The target is a Cupin type-2 domain-containing protein.

Target sequence: MVSLQSLDDLEGEPHAELFPGEEPQTIRLSLDEGEEIAPHQHPDRQIVFHQLSGAVDVTLGEETYELSPGDVARFDGDQYVSPKARSDSEALLVLAPREE

Starting antibody Fv, numbered sequentially along each chain: VH: EVQLQESGPSLVKPSQTLSLTCSVTGDSITSYSSSWIRKFPGNKLEYMGYISTKGRTYYHPSLKSRISITRDTSKNQYYLQLNSVTTEDTATYYCARQYDDYWGQGTSVTVSS VL: DIVLTQSPATLSVTPGDSVSLSCRASQSVLGMLHWYQQKSHESPRLLIKYGSQLASGIPSRFSGSGSGTDFTLSINSVETEDFGMYFCQQTLFPPYTFGGGTKLEIK

All structures and binding outcomes here come from computation, not from experiment.

Round 1 tests light-chain F93W, whose predicted binding falls far below the baseline (the best design so far, here the starting Fv). F93, in CDR-L3, rests against target H15, A16, E17 and I27. With tryptophan, the complex cannot be modelled reliably, so the larger ring may not fit this surface. The mutation is dropped.

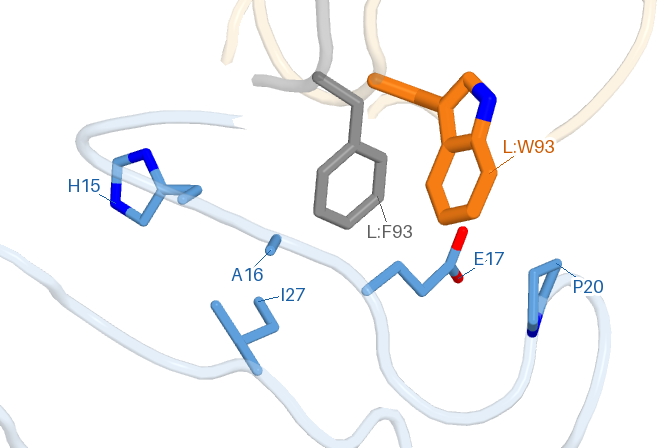
Light-chain F93W overlaid on the earlier pose near target H15, E17 and I27, with the old side chain gray, the new one orange and target residues blue. Dashes in these pictures mark polar contacts in a single prediction; the discussion ignores those that don't recur across predictions.

In round 2, the binder bearing light-chain Q53L is predicted to stick to the target about as well as the baseline. Q53, in CDR-L2, hydrogen-bonds to the backbone of target P39, while leucine makes no lasting contact. That bond appears to contribute little, but the swap gains nothing and Q53 stays.

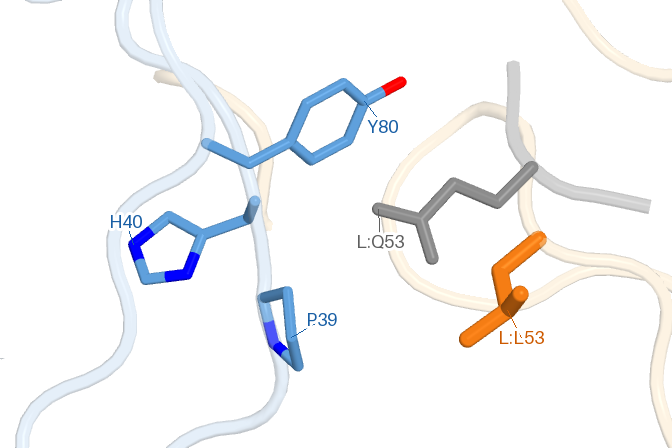
Light-chain Q53L with target P39, H40 and Y80.

Round 3 assesses heavy-chain T53S, and the modelled binder performs like the baseline. Serine keeps the hydroxyl of this CDR-H2 threonine and its hydrogen bond to target D32, so the methyl group seems dispensable. The baseline is unchanged.

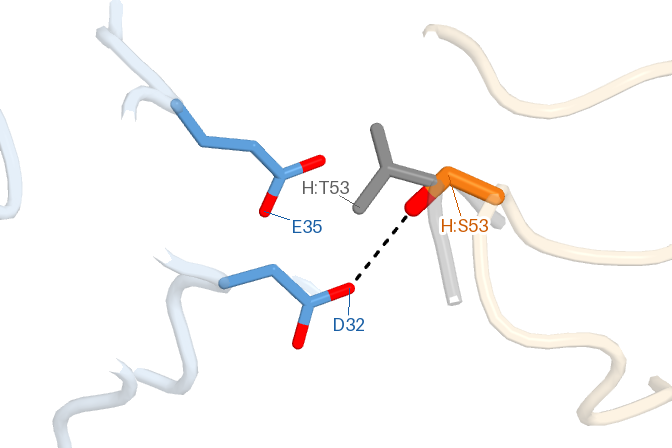
Heavy-chain T53S with target D32 and E35.

In round 4, heavy-chain R56N with light-chain S28L/Y50F/F93V is expected to lower affinity. In the baseline, heavy-chain R56 forms salt bridges with target E13 and D32, light-chain Y50 lies against target A38 and H40, and light-chain S28 only grazes the target. The variant has no dependable pose. Losing the positive charge or the ring at light-chain 93 could each be costly, but the effects cannot be separated. None is kept.

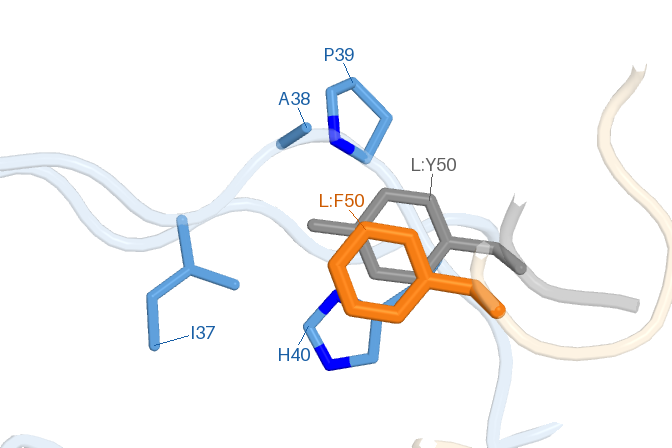
Light-chain Y50F with target I37, A38, P39 and H40.

The round 5 mutant, heavy-chain Y50N, should bind less avidly than the baseline, by prediction. This CDR-H2 tyrosine hydrogen-bonds to the backbone of target E13. Asparagine is shorter and lacks the ring, so it may neither reach that backbone nor fill the space. Its placement is uncertain, and Y50 stays.

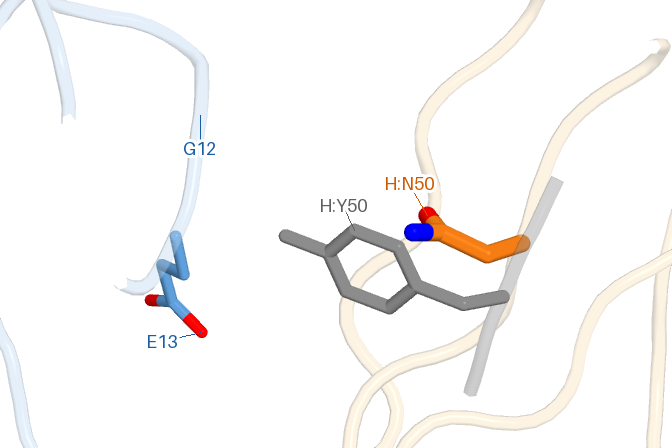
Heavy-chain Y50N with target G12 and E13.

Given light-chain L30Q/S52V in round 6, the model expects essentially unaltered binding. L30, in CDR-L1, sits against target H42 and L95. Glutamine keeps L95, leans on target R45 and hydrogen-bonds to target Q25, perhaps trading hydrophobic contact for a comparable polar one. Light-chain 52 only brushes target Y80 as serine, and Q41 and Y80 as valine. Neither mutation is adopted.

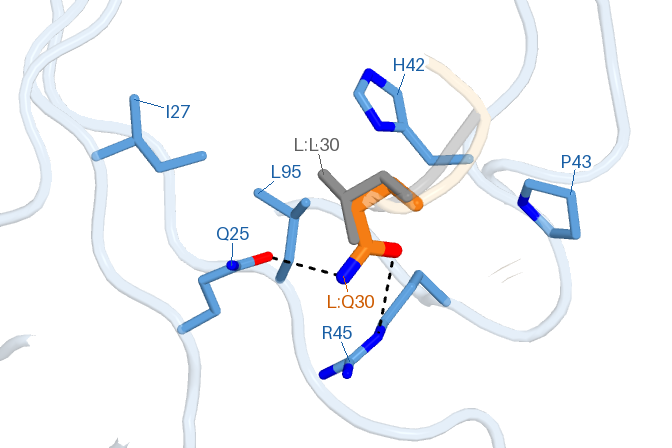
Light-chain L30Q with target Q25, H42, R45 and L95.

Round 7 tests light-chain G31R/F93Y, and predicted binding underperforms the baseline by a wide margin. G31, in CDR-L1, scarcely reaches target Q41. Arginine adds bulk and positive charge there, while tyrosine adds a hydroxyl to the ring lying on target H15 and I27. No reliable complex emerges, and either could be responsible. Both are dropped.

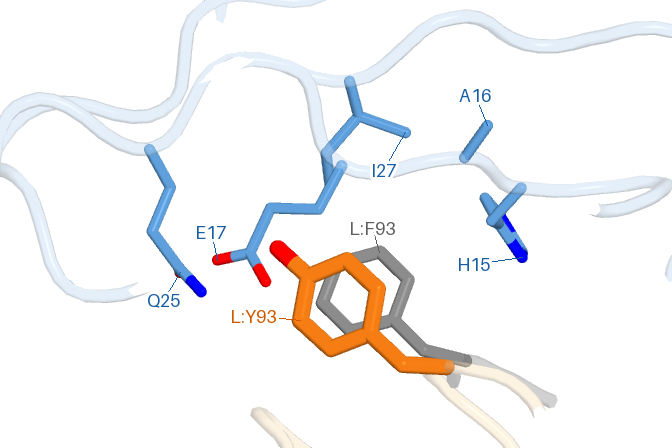
Light-chain F93Y overlaid on the earlier pose near target H15, A16, E17 and I27.

In round 8, the binder bearing light-chain M32F is predicted to stick better than the baseline. M32, in CDR-L1, contacts only target H40. Phenylalanine keeps that contact and extends to target H15 and I37. A flat, rigid ring probably fills the space among the histidines and isoleucine better than flexible methionine. This becomes the baseline.

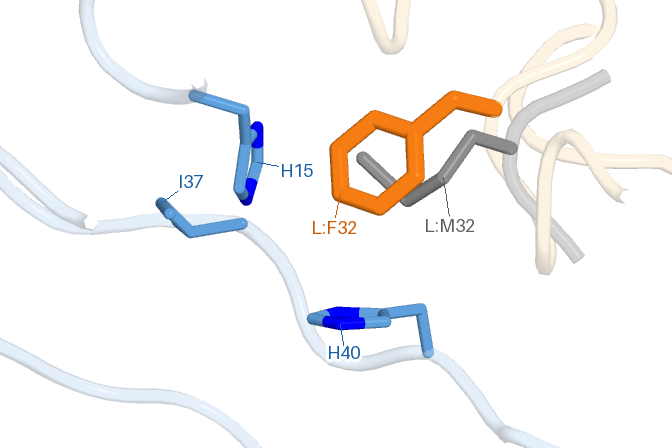
Light-chain M32F with target H15, I37 and H40.

Round 9 assesses heavy-chain S33F/T53I, and the modelled binder outperforms the baseline. In the current baseline, neither S33 in CDR-H1 nor T53 holds a persistent contact. F33 now lies against target E13, while I53 just skims target D32 and E35. Added nonpolar surface may explain the gain, though neither mutation is tested alone. Both carry forward.

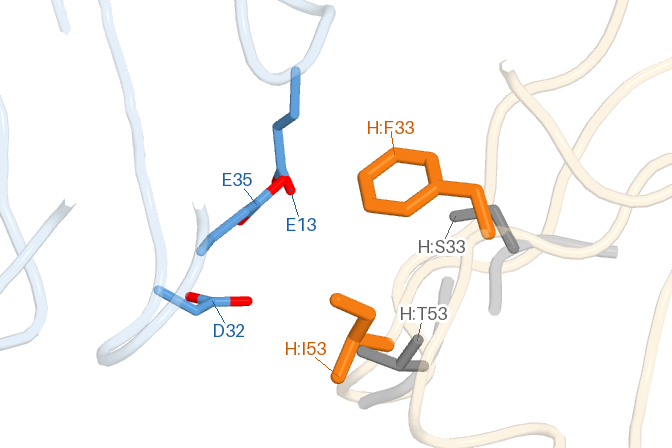
Heavy-chain S33F/T53I with target E13, D32 and E35.

In round 10, heavy-chain F33N with light-chain Q27S/F32P/L92Q is expected to lower affinity sharply. The set removes both newly gained rings, along with the glutamine that hydrogen-bonds to target E17 and the leucine resting on target H15. Proline may also distort CDR-L1. With no trustworthy pose, the loss cannot be traced to one change, and the set is discarded.

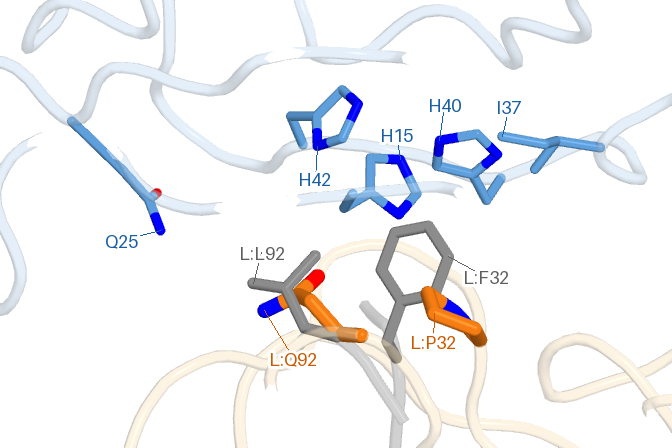
Light-chain F32P/L92Q with target H15, I37, H40 and H42.

The round 11 mutant, heavy-chain Y50F with light-chain L92F, should bind far less avidly than the baseline in the model. Heavy-chain 50 loses the hydroxyl that bonds to the target E13 backbone, and a larger ring replaces the CDR-L3 leucine on target H15. The pose is unresolved, suggesting that the pair is poorly accommodated in this background. The baseline stands.

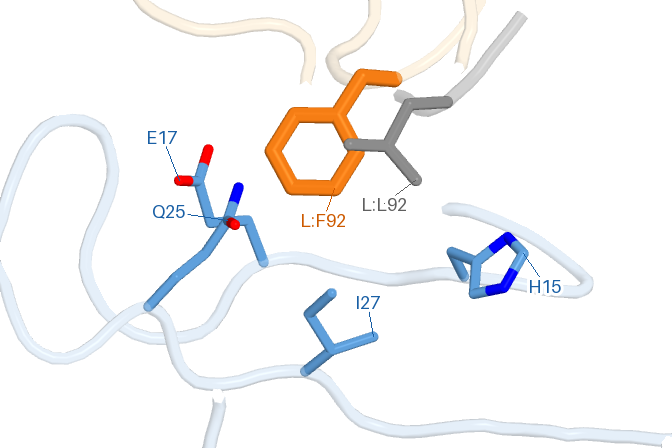
Light-chain L92F overlaid on the earlier pose near target H15, E17, Q25 and I27.

Given heavy-chain Y50F with light-chain G31E/L92F/P94V in round 12, the model expects greatly improved binding. The pose shifts. Light-chain E31 hydrogen-bonds to target H42 and lies against H42 and P43, where glycine offered almost nothing. Light-chain F92 covers target H15, E17 and I27, and its backbone hydrogen-bonds with H15, including backbone to backbone. Light-chain V94 trades proline's contact with target G12 for packing and a backbone-to-backbone bond with target E13. Unlike proline, valine has an amide hydrogen to donate, which may help CDR-L3 pair with this stretch.

On the heavy chain, F50 only grazes target E13, and F33 moves from E13 to target E35. S52 gains a hydrogen bond to target D32, I53 settles on target G34, and K54 and R56 lose some packing. This variant differs from round 11 only by light-chain G31E/P94V, so one or both of those account for the reversal. All four mutations enter the baseline.

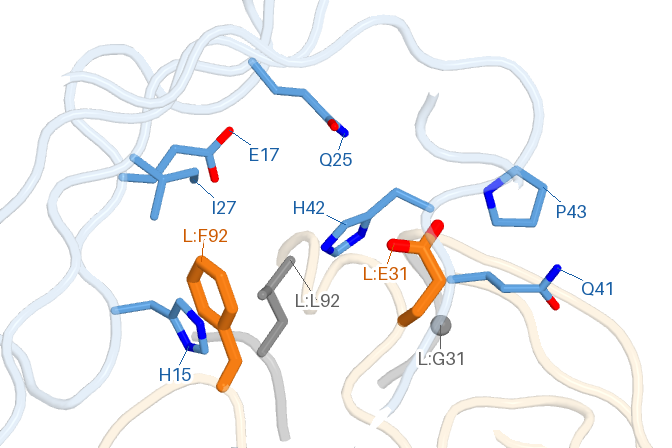
Light-chain G31E/L92F with target H15, E17, I27, H42 and P43.

Round 13 tests light-chain F92D, whose predicted binding falls far short of the baseline. Aspartate gives up the ring spanning target H15, E17 and I27 and would put a negative charge near E17. Lost packing and repulsion are both plausible causes, though no credible pose is available to check. F92 stays.

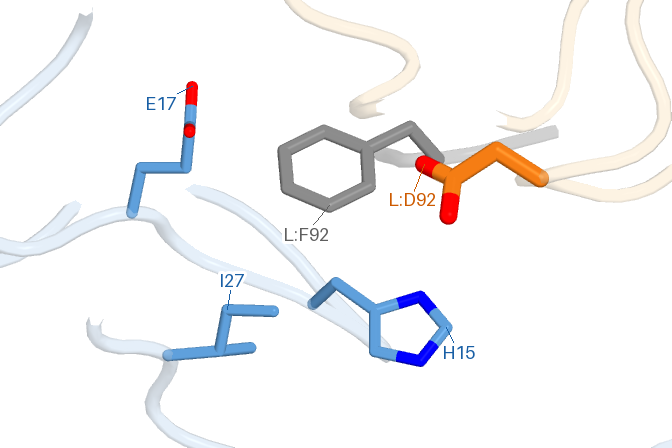
Light-chain F92D with target H15, E17 and I27.

In round 14, the binder bearing heavy-chain F50L and light-chain F92Y is predicted to stick much worse than the baseline. Light-chain Y92 stays on target H15 and hydrogen-bonds to target E17, but loses the packing on E17 and I27 and the backbone-to-backbone bond. Light-chain L30 also leaves target Q25. Heavy-chain L50 loses an already faint contact, while heavy-chain Y58 gains a bond to target E13. The new polar contacts seem not to repay the lost fit, although either mutation could be the cause. Both are dropped.

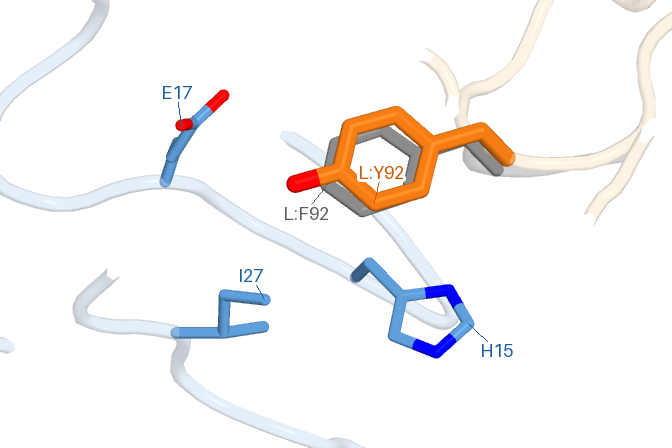
Light-chain F92Y with target H15, E17 and I27.

Round 15 assesses heavy-chain I53V, and the modelled binder performs like the baseline. Valine rests on target G34 as isoleucine does, so the extra carbon appears unnecessary. Elsewhere, heavy-chain K54 regains packing on target D32 and light-chain F92 loses it on target E17. I53 is retained.

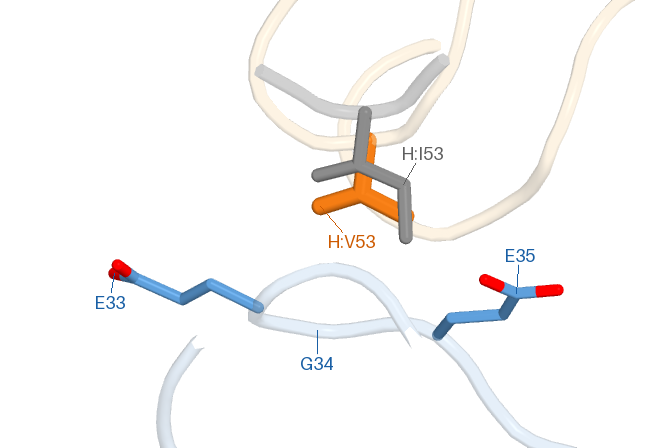
Heavy-chain I53V with target E33, G34 and E35.

In round 16, heavy-chain S52G/R56K with light-chain Y50W/T91R is expected to lower affinity greatly. Heavy-chain G52 cannot keep serine's bond to target D32, and K56 bridges to D32 but no longer to target E13. Light-chain W50 loses target I37 and moves its hydrogen bond from the backbone of target A38 to that of P39. Light-chain 91 remains marginal as either residue. Heavy-chain K54 also loses its salt bridge to target D88, and light-chain V94 its packing on E13. A weaker hold on these acidic residues may explain the decline, and the set is dropped.

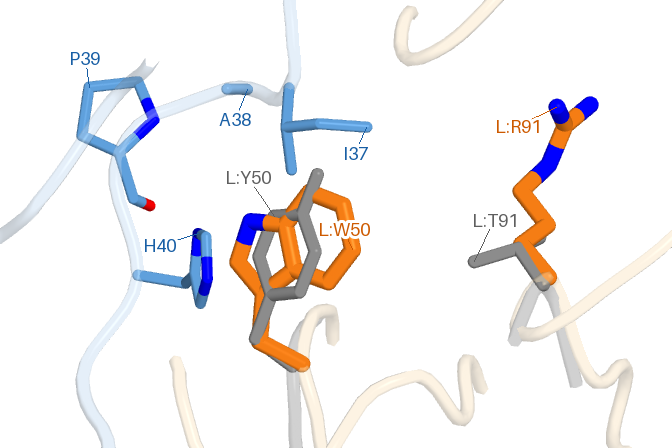
Light-chain Y50W/T91R with target I37, A38, P39 and H40.

The round 17 mutant, light-chain L30N/F32R/F92I/F93Y, should bind far less avidly than the baseline, by prediction. It replaces the leucine on target Q25 and I27, the ring among target H15, H40 and H42, and the ring at position 92. F93 by now only brushes target G12 through H15. The complex cannot be placed reliably, plausibly because so much hydrophobic packing changes at once. None is kept.

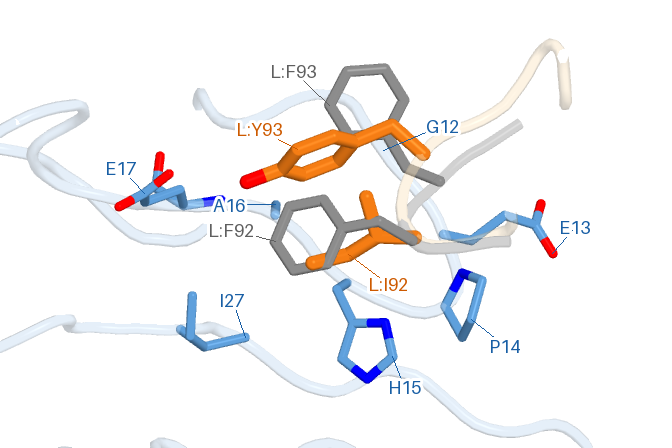
Light-chain F92I/F93Y overlaid on the earlier pose near target G12 through E17 and I27.

The best design is the round 12 variant, with a confidently modelled interface and predicted binding far above the start. It carries heavy-chain S33F/Y50F/T53I and light-chain G31E/M32F/L92F/P94V.

Final sequence: VH: EVQLQESGPSLVKPSQTLSLTCSVTGDSITSYFSSWIRKFPGNKLEYMGFISIKGRTYYHPSLKSRISITRDTSKNQYYLQLNSVTTEDTATYYCARQYDDYWGQGTSVTVSS VL: DIVLTQSPATLSVTPGDSVSLSCRASQSVLEFLHWYQQKSHESPRLLIKYGSQLASGIPSRFSGSGSGTDFTLSINSVETEDFGMYFCQQTFFVPYTFGGGTKLEIK

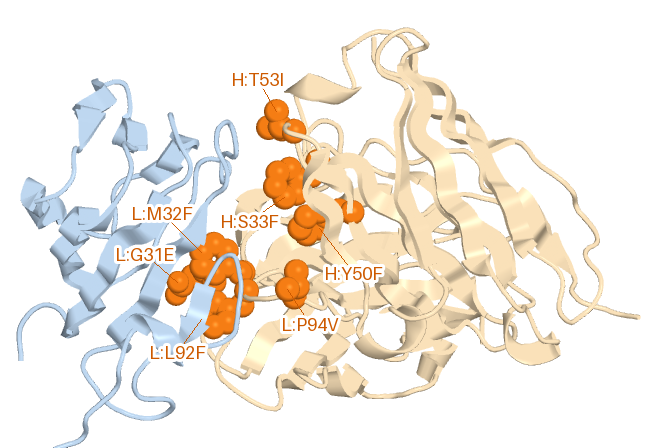
The whole final complex, with the target pale blue, the binder pale orange and the side chains that differ from the start as orange spheres.

The predictions favor phenylalanine at light-chain 32 and 92, covering target H15, H40, H42 and I27. They favor light-chain E31 at target H42 together with V94, whose backbone pairs with target E13. Light-chain Y50 covers target I37, A38 and H40 in the best design. On the heavy chain, the favored arrangement meets acidic target residues with positive or hydrogen-bonding side chains: R56 at E13 and D32, K54 at D88 and S52 at D32. Beside them, heavy-chain F33 and a branched nonpolar residue at 53 rest on target E35 and G34. Heavy-chain 53 and light-chain 53 tolerate the single swaps tried.

The predictions disfavor aspartate at light-chain 92, tryptophan at light-chain 93 and asparagine at heavy-chain 50. Replacing light-chain F32 or F93, or heavy-chain R56, fares poorly in every combination tried, although individual effects are mostly unresolved. Context matters too: heavy-chain Y50F with light-chain L92F is favored only when light-chain G31E/P94V accompanies it.